Side-chain swaps in a minibinder against a Cytophagales glyoxalase-family protein

A hydrophobic surface bordered by polar loop backbone poses a double problem: a binder must fit the nonpolar side chains without burying unpaired hydrogen-bonding groups. The site considered here belongs to a glyoxalase/bleomycin resistance/dioxygenase family protein from Cytophagales, and the binder is a helical miniprotein of 68 residues.

Target sequence, possibly a single domain: MSRVHIMLNVENLEGARTFYQNLLGTAPTKVKPDYIQWKLDNPSLNLSMKSNPAHPYGVDHVGLEAAHEEELAMLSSRVEPTPSACCEGGETVCCYAKSDKVWSTDPTGLKWEIFFTHGDHPTYSDQPEKERATADEVHV

Starting binder: MSEGMSESERQREQENQALLLAALIIQAAQARRMSPEAKEAFKEWLRQNYKSEEQYQRALRAFEEAAQ

The two are predicted to dock like this:
Amino acid sequence: MSRVHIMLNVENLEGARTFYQNLLGTAPTKVKPDYIQWKLDNPSLNLSMKSNPAHPYGVDHVGLEAAHEEELAMLSSRVEPTPSACCEGGETVCCYAKSDKVWSTDPTGLKWEIFFTHGDHPTYSDQPEKERATADEVHV
Amino acid sequence: MSEGMSESERQREQENQALLLAALIIQAAQARRMSPEAKEAFKEWLRQNYKSEEQYQRALRAFEEAAQ
């Protein structure tokens, strides 16, 4: 069963952490200076947040995190890849995680990330120069 | 909880709870920018979708805090 994913861009990371820790009733599962995540099984939720003042605060994108690669293929077949997707090809590193993903955009402009997470990664991203242009668009 | 629920009913309930929480998070993240009409519509939606008054009041307080 896939996990619902929400990426937030927040003005105050520590204030957002306090709010969502209270709302969710548990501490984050991943805490970095620039990134916080709750990856929960019950409810099945992947809530992630960052603080990038170059972009509007609020919901940056939503997604479905597949439980395995076969589910990724099935979910990905339901959508058209979007022109706004910056890291559509292959396996990428973003948000301290290595994943395979497809991006799609709904009719209102909301970005959808359909992805499978292979594991954690020690850095936020693995592509410094391309990442500066794509890190603003690539999220897990 | 419901000891008589089938496994498929239990799974459906868990999925409903995750979607309900996701909706709350999405609306809370934009609450300061919502019109008064949109805020009131969402508060009514919370009342209709949370089964207990306690759960509704917790969700309502979280949304109102986000809107400040």
């Amino acid at each position: 069963m896939s996990r619902v994913h929400i990426m937030l861009n927040v003005e105050n990371l520590e204030g957002a952490r306090t709010f969502y820790q209270n709302l969710l009733g548990t501490a984050p599962t991943k805490v970095k200076p620039d990134y916080i995540q709750w990856k929960l099984d019950n409810p099945s939720l992947n809530l992630s947040m960052k603080s990038n003042p170059a972009h509007p605060y609020g919901v940056d994108h939503v997604g479905l995190e597949a439980a395995h690669e076969e589910e990724l293929a099935m979910l990905s077949s339901r959508v058209e890849p979007t022109p706004s997707a910056c890291c559509e090809g292959g396996e990428t590193v973003c948000c301290y995680a290595k994943s395979d993903k497809v991006w799609s955009t709904d009719p209102t402009g909301l970005k959808w990330e359909i992805f499978f997470t292979h594991g954690d990664h020690p850095t936020y991203s693995d592509q410094p120069e391309k990442e500066r242009a794509t890190a603003d668009e690539v999220h897990v | 909880m419901s000891e008589g629920m089938s496994e498929s009913e239990r799974q459906r309930e868990q999925e409903n709870q995750a979607l309900l929480l996701a909706a709350l998070i999405i609306q809370a993240a934009q609450a300061r920018r919502m019109s008064p009409e949109a805020k009131e519509a969402f508060k009514e939606w919370l009342r209709q979708n949370y089964k207990s008054e306690e759960q509704y009041q917790r969700a309502l307080r979280a949304f109102e805090e986000a809107a400040q």

All structures and outcomes reflect a computational view of the interface, not a laboratory measurement. Each step modifies the incumbent, the best design so far. Residues belong to the binder unless assigned to the target.

1. The swaps are A to P at position 28 in helix 1 and E to R at position 65 in helix 3. Both original residues rest against target F19. Should these swaps be made, recognition of the target is predicted to deteriorate sharply. No reliable pose emerges, plausibly because proline disrupts the helix, although the charge reversal may contribute.

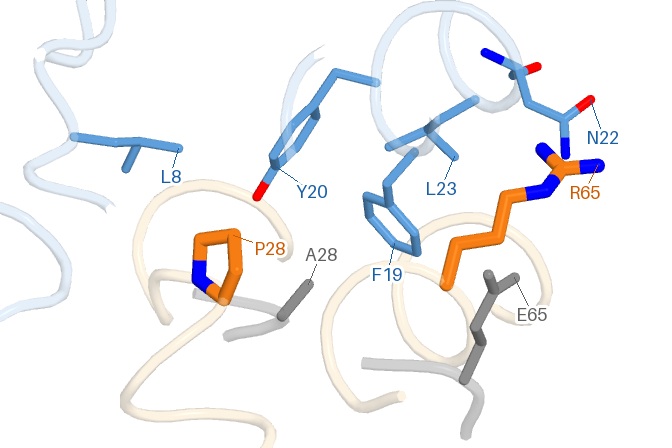
A to P at 28 and E to R at 65, overlaid on the earlier pose near target F19 and L23, with old side chains gray, new ones orange and target residues blue. These views use one predicted model apiece and draw its polar contacts as dashes; a bond that most other predictions lack is treated as absent in the text.

2. This step makes Q to L at position 11 and A to F at position 18, both in helix 1. Q11 grazes target M1, and A18 grazes target P43 and S44. With this pair, predicted binding suffers greatly. The binder cannot be placed confidently, perhaps because a rigid ring crowds the target loop.

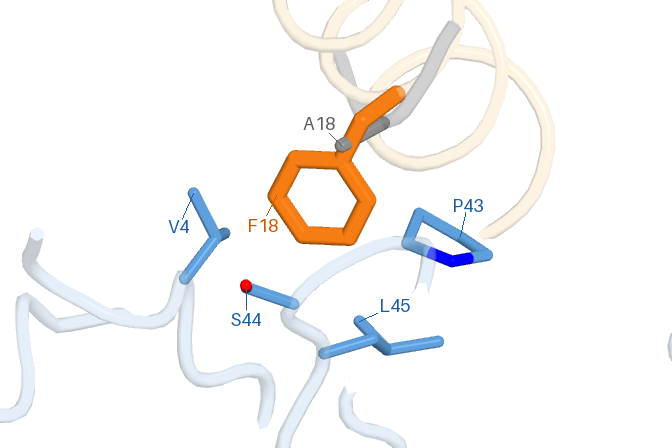
A to F at 18, beside target V4, P43, S44 and L45.

3. Y to F at position 50 and S to D at position 52 alter loop residues without lasting target contact, while E to A at position 65 shortens a neighbor of target F19. Engineered into the incumbent, they loosen modelled binding. The pose is uncertain; reduced cover for the target's ring is one possible cause.

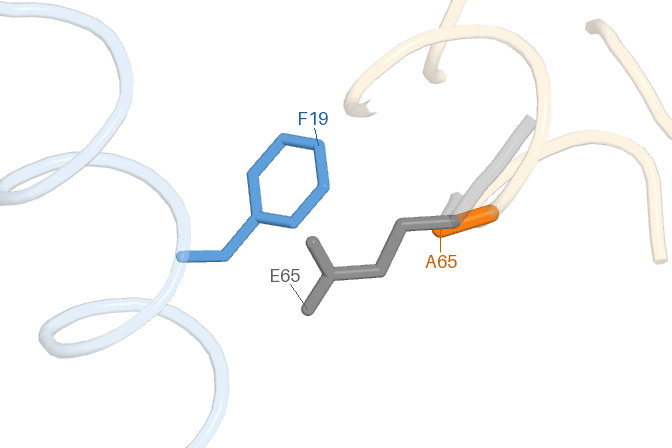
E to A at 65, beside target F19.

4. E to M at position 15 in helix 1 accompanies A to V at position 66 in helix 3. E15 brushes target M1, and A66 sits against target F19. Introduced into the incumbent, the swaps produce a loss in predicted binding. No dependable contacts can be assigned, though branched valine may suit the helix less well than alanine.

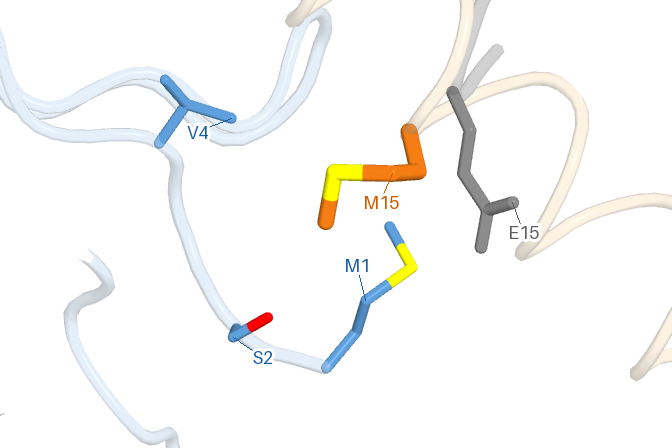
E to M at 15, near target M1, S2 and V4.

5. Helix 1 receives L to V at position 21 and A to R at position 28. L21 nestles among target L23, L24 and L45, and A28 meets target F19. The variant is expected to bind much less strongly than the incumbent. Its placement is unresolved. Valine may fall short of the leucine cluster, while arginine brings charge to a nonpolar surface.

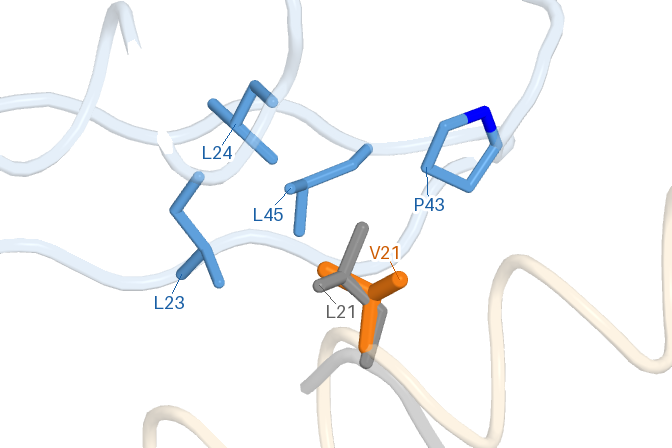
L to V at 21, among target L23, L24, P43 and L45.

6. The swaps are A to E at position 22 and I to K at position 25, in helix 1. A22 lightly touches target V4 and I6; I25 lies against target I6, Y20 and L47. Should both be made, computed recognition will deteriorate severely. No convincing pose is found, probably because burying charges against these hydrophobic strands costs too much hydration.

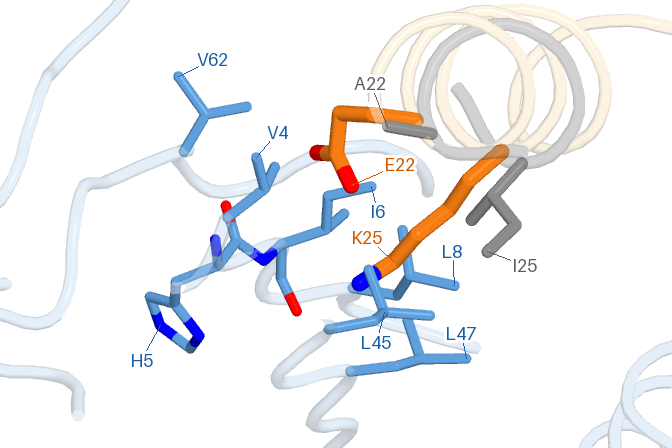
I to K at 25 and A to E at 22, overlaid on the earlier pose near target V4, I6 and L47.

7. Q to E at position 11 changes a marginal contact with target M1, and L to R at position 21 changes the residue facing target L23, L24 and L45. Here, modelled binding suffers heavily. The complex has no dependable geometry, and the leucine cluster presumably offers nothing to offset arginine's charge.

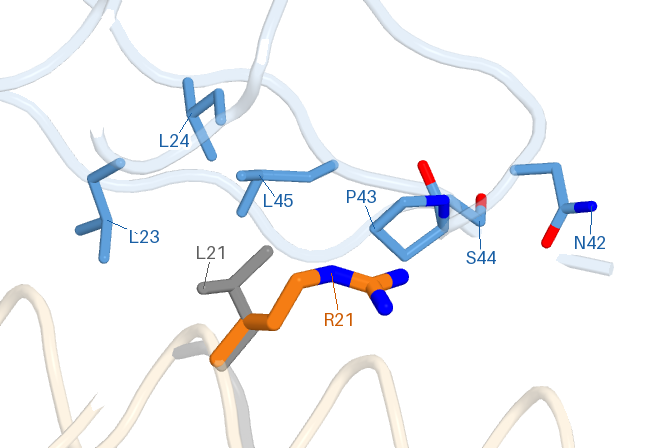
L to R at 21, overlaid on the earlier pose near target L23, L24 and L45.

8. This step combines E to D at position 15, Q to A at position 27 in helix 1, and Y to F at position 50. Only E15 touches the target, faintly, at target M1. Built into the incumbent, the swaps loosen predicted binding. The pose becomes uncertain, which such sparse original contacts do not explain.

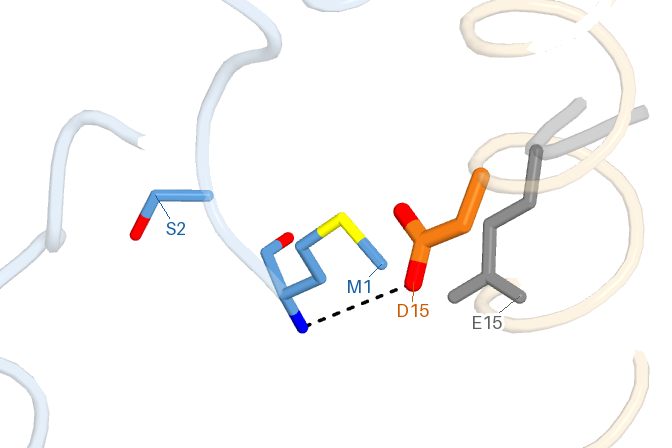
E to D at 15, near target M1 and S2.

9. A to Q at position 18 is paired with E to Q at position 65. A18 skims target P43 and S44, and E65 leans on target F19. Introduced together, they produce a gain in predicted binding, and the variant becomes the incumbent. Q18 hydrogen-bonds to the backbone of target S2 and S44 and contacts target V4 and S44, while Q65 stays against target F19. An amide bridging two target loops is a plausible reason, but neither swap is tested alone.

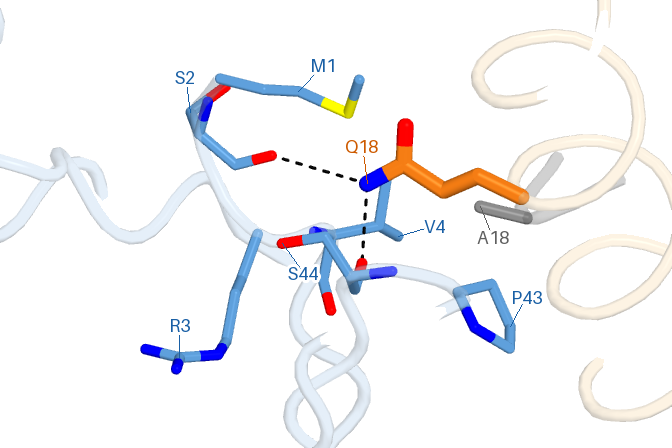
A to Q at 18, with target S2, V4, P43 and S44.

10. Helix 1 receives L to A at position 24 and A to F at position 29. L24 grazes target L23, and A29 just reaches target L8, Y20, G58 and V59. The variant is predicted to bind far less strongly than the incumbent. It has no reliable pose; phenylalanine may overfill the space at 29, while alanine gives up nonpolar surface at 24.

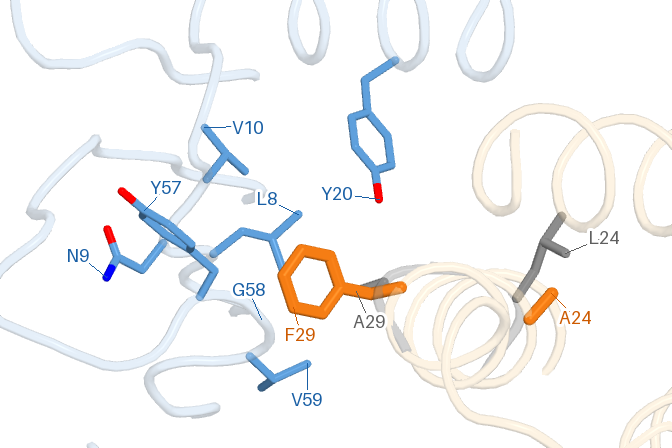
A to F at 29 and L to A at 24, overlaid on the earlier pose near target L8, Y20, G58 and V59.

11. The swaps are E to L at position 15 and L to F at position 21. E15 now rests on target M1, and L21 on target L24, P43 and L45. Should these be made, recognition is expected to deteriorate markedly. Placement is again uncertain. Both replacements are hydrophobic, so shape may matter at 21, or the lost charge at 15.

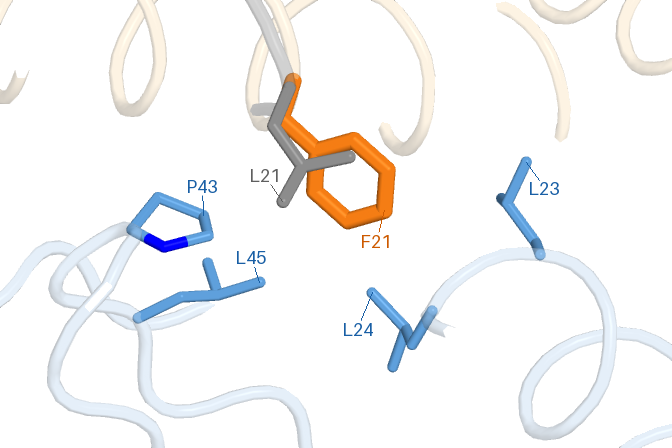
L to F at 21, among target L23, L24, P43 and L45.

12. R to K at position 33 in helix 1 accompanies K to L at loop position 51. R33 brushes target Y57, whereas K51 has no persistent target partner. With these swaps, predicted binding suffers. K33 gains a hydrogen bond to the backbone of target Y57 and L51 remains unengaged, so the contacts leave the loss unexplained.

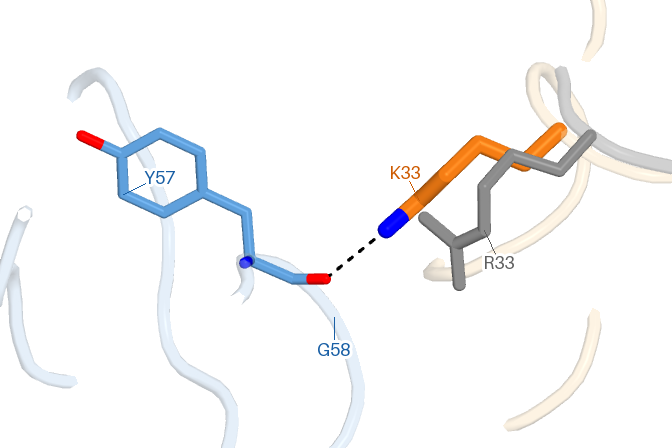
R to K at 33, beside target Y57 and G58.

13. This step makes A to S at position 22 and A to V at positions 28 and 29. A28 meets target F19; A22 grazes target V4 and I6, and A29 grazes target L8, Y20, G58 and V59. Engineered into the incumbent, the swaps greatly loosen modelled binding. No trustworthy pose results. Adjacent valines may strain the helix or crowd the interface, and serine's hydroxyl may lack a partner.

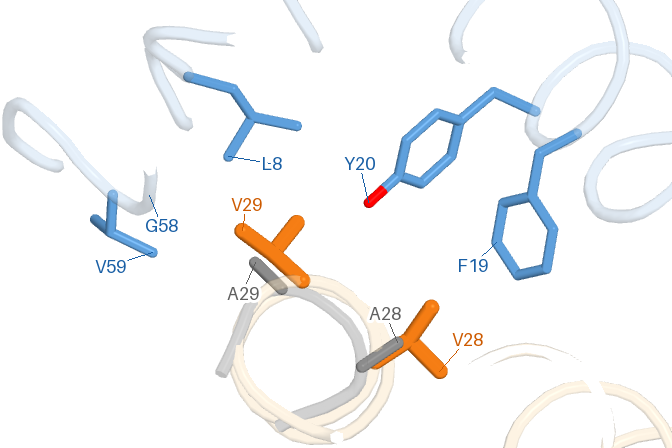
A to V at 28 and 29, near target L8, F19, Y20 and V59.

14. E to P at position 7, early in helix 1 and without regular target contact, joins A to I at position 28, against target F19. Introduced into the incumbent, they produce a computed gain in binding, and both are kept. I28 retains the contact with target F19, while A66 loses its packing there. Isoleucine may cover the ring more fully, and proline is often tolerated near a helix's start, but their contributions cannot be separated.

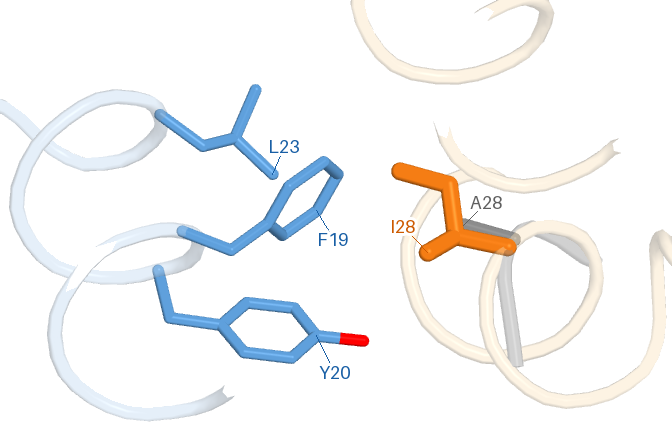
A to I at 28, beside target F19, Y20 and L23.

15. The swaps are I to D at position 25 and R to W at position 33. I25 sits on target I6, Y20 and L47, and R33 skims target Y57 and G58. The variant is expected to bind far more weakly than the incumbent. Its pose is unresolved. As in step 6, charge at 25 is the likeliest cause, although tryptophan's bulk may contribute.

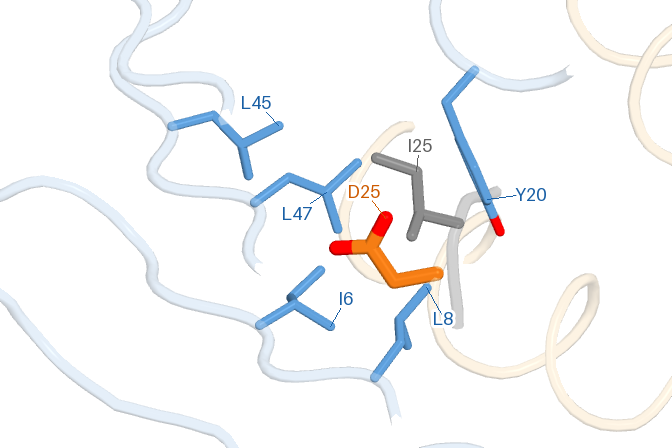
I to D at 25, overlaid on the earlier pose near target I6, Y20 and L47.

16. L to V at position 24 shortens a residue lying on target L23, and A to S at position 29 alters one lightly touching target L8, Y20, G58 and V59. Should both be made, predicted recognition will deteriorate steeply. V24 loses its contact and S29 keeps the same faint ones. Packing gained elsewhere (Q18 on target S44, R58 on target L23, A62 on target F19) apparently cannot offset the missing leucine or a poorly solvated hydroxyl.

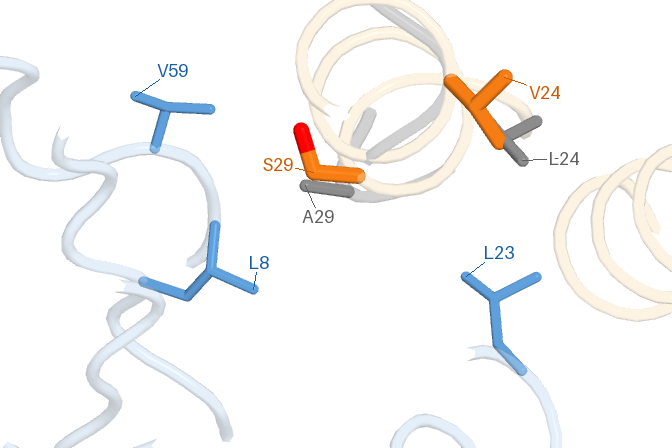
A to S at 29 and L to V at 24, with target L8, L23 and V59.

17. Helix 3 receives Q to R at position 65 and A to G at position 66. Q65 leans on target F19, which A66 only brushes. For this pair, modelled binding suffers. R65 still meets the ring, but G66 disengages and L24 loses its packing against target L23. Glycine may loosen the helix and shift the interface.

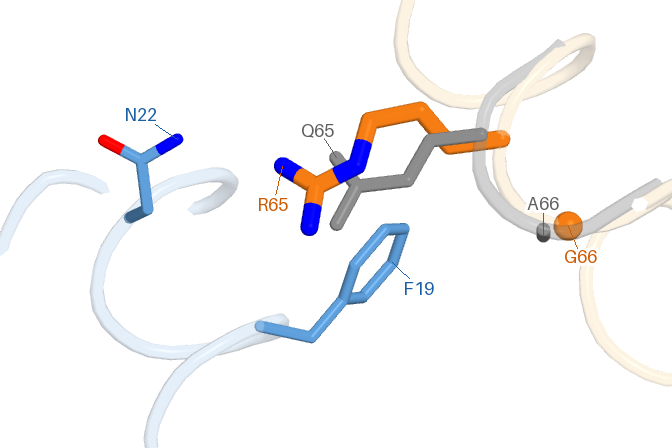
Q to R at 65 and A to G at 66, near target F19 and N22.

18. A to V at position 29 accompanies Q to G at position 65. A29 skims target L8, Y20, G58 and V59, and Q65 contacts target F19. Built into the incumbent, the swaps severely weaken predicted binding. V29 presses against target L8, G58 and V59, while G65 loses the ring. The closer contact may amount to crowding, or the glycine may outweigh any benefit.

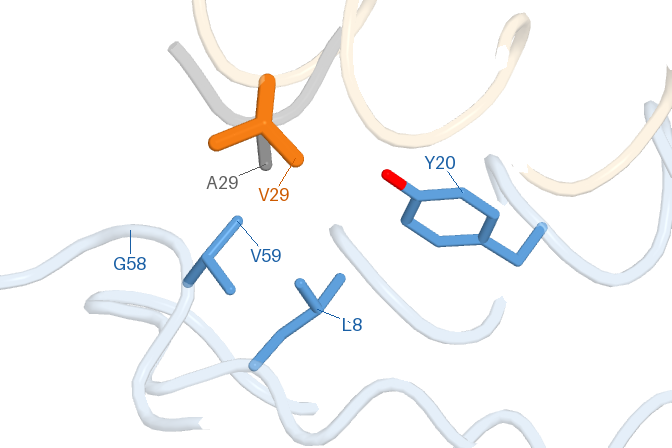
A to V at 29, among target L8, Y20, G58 and V59.

19. The swaps are S to L at position 2 in the N-terminal loop, N to R at position 16 in helix 1, and W to F at position 45 in helix 2. None of the original residues consistently touches the target. Introduced into the incumbent, they produce a gain in predicted binding and are retained. The new residues also stay off the target, although A62 now lies against target F19. Direct contacts do not explain the gain; an adjustment of the helical bundle is possible.

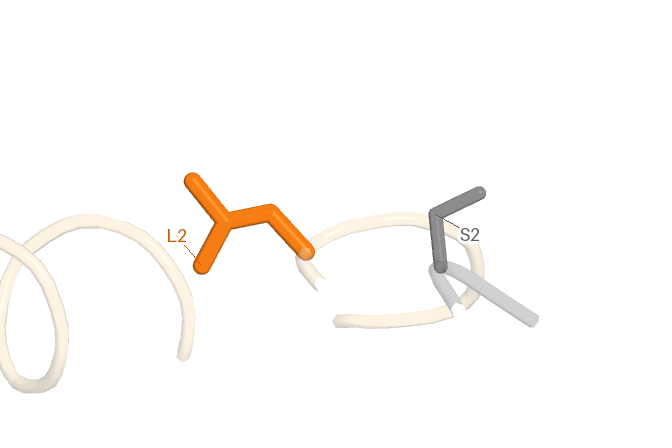
S to L at 2, with the old binder overlaid on the new pose and no target residue close enough to draw.

The step 19 design is the best overall and is predicted to bind far better than the start. It carries Q18 and Q65 from step 9, P7 and I28 from step 14, and L2, R16 and F45 from step 19.

Final binder: MLEGMSPSERQREQERQQLLLAALIIQIAQARRMSPEAKEAFKEFLRQNYKSEEQYQRALRAFEQAAQ

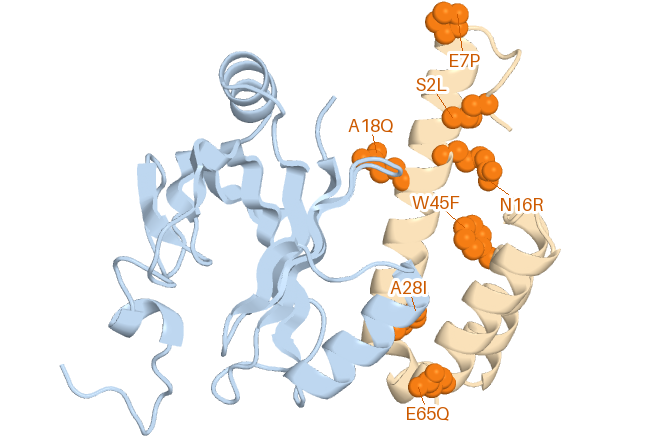
The final complex, with the target pale blue, the binder pale orange and side chains that differ from the start as orange spheres.

The predictions favor a nonpolar face on helix 1, though every swap comes with others and single-position preferences remain inferences. L21 fits target L24, P43 and L45; L24 covers target L23; I25 meets target I6, Y20 and L47; and I26 adds contact with target I6. Target F19 is best served by aliphatic I28, joined by small A62 and neutral Q65 from helix 3. At the edge, the predictions favor glutamine at 18, which bonds to the backbone of target S2 and S44, with E15 resting on target M1 and alanine retained at 22 and 29.

They disfavor designs with charge at 21, 22, 25 or 28, aromatic rings at 18, 21 or 29, shorter side chains at 21 or 24, proline at 28, or glycine at 65 or 66.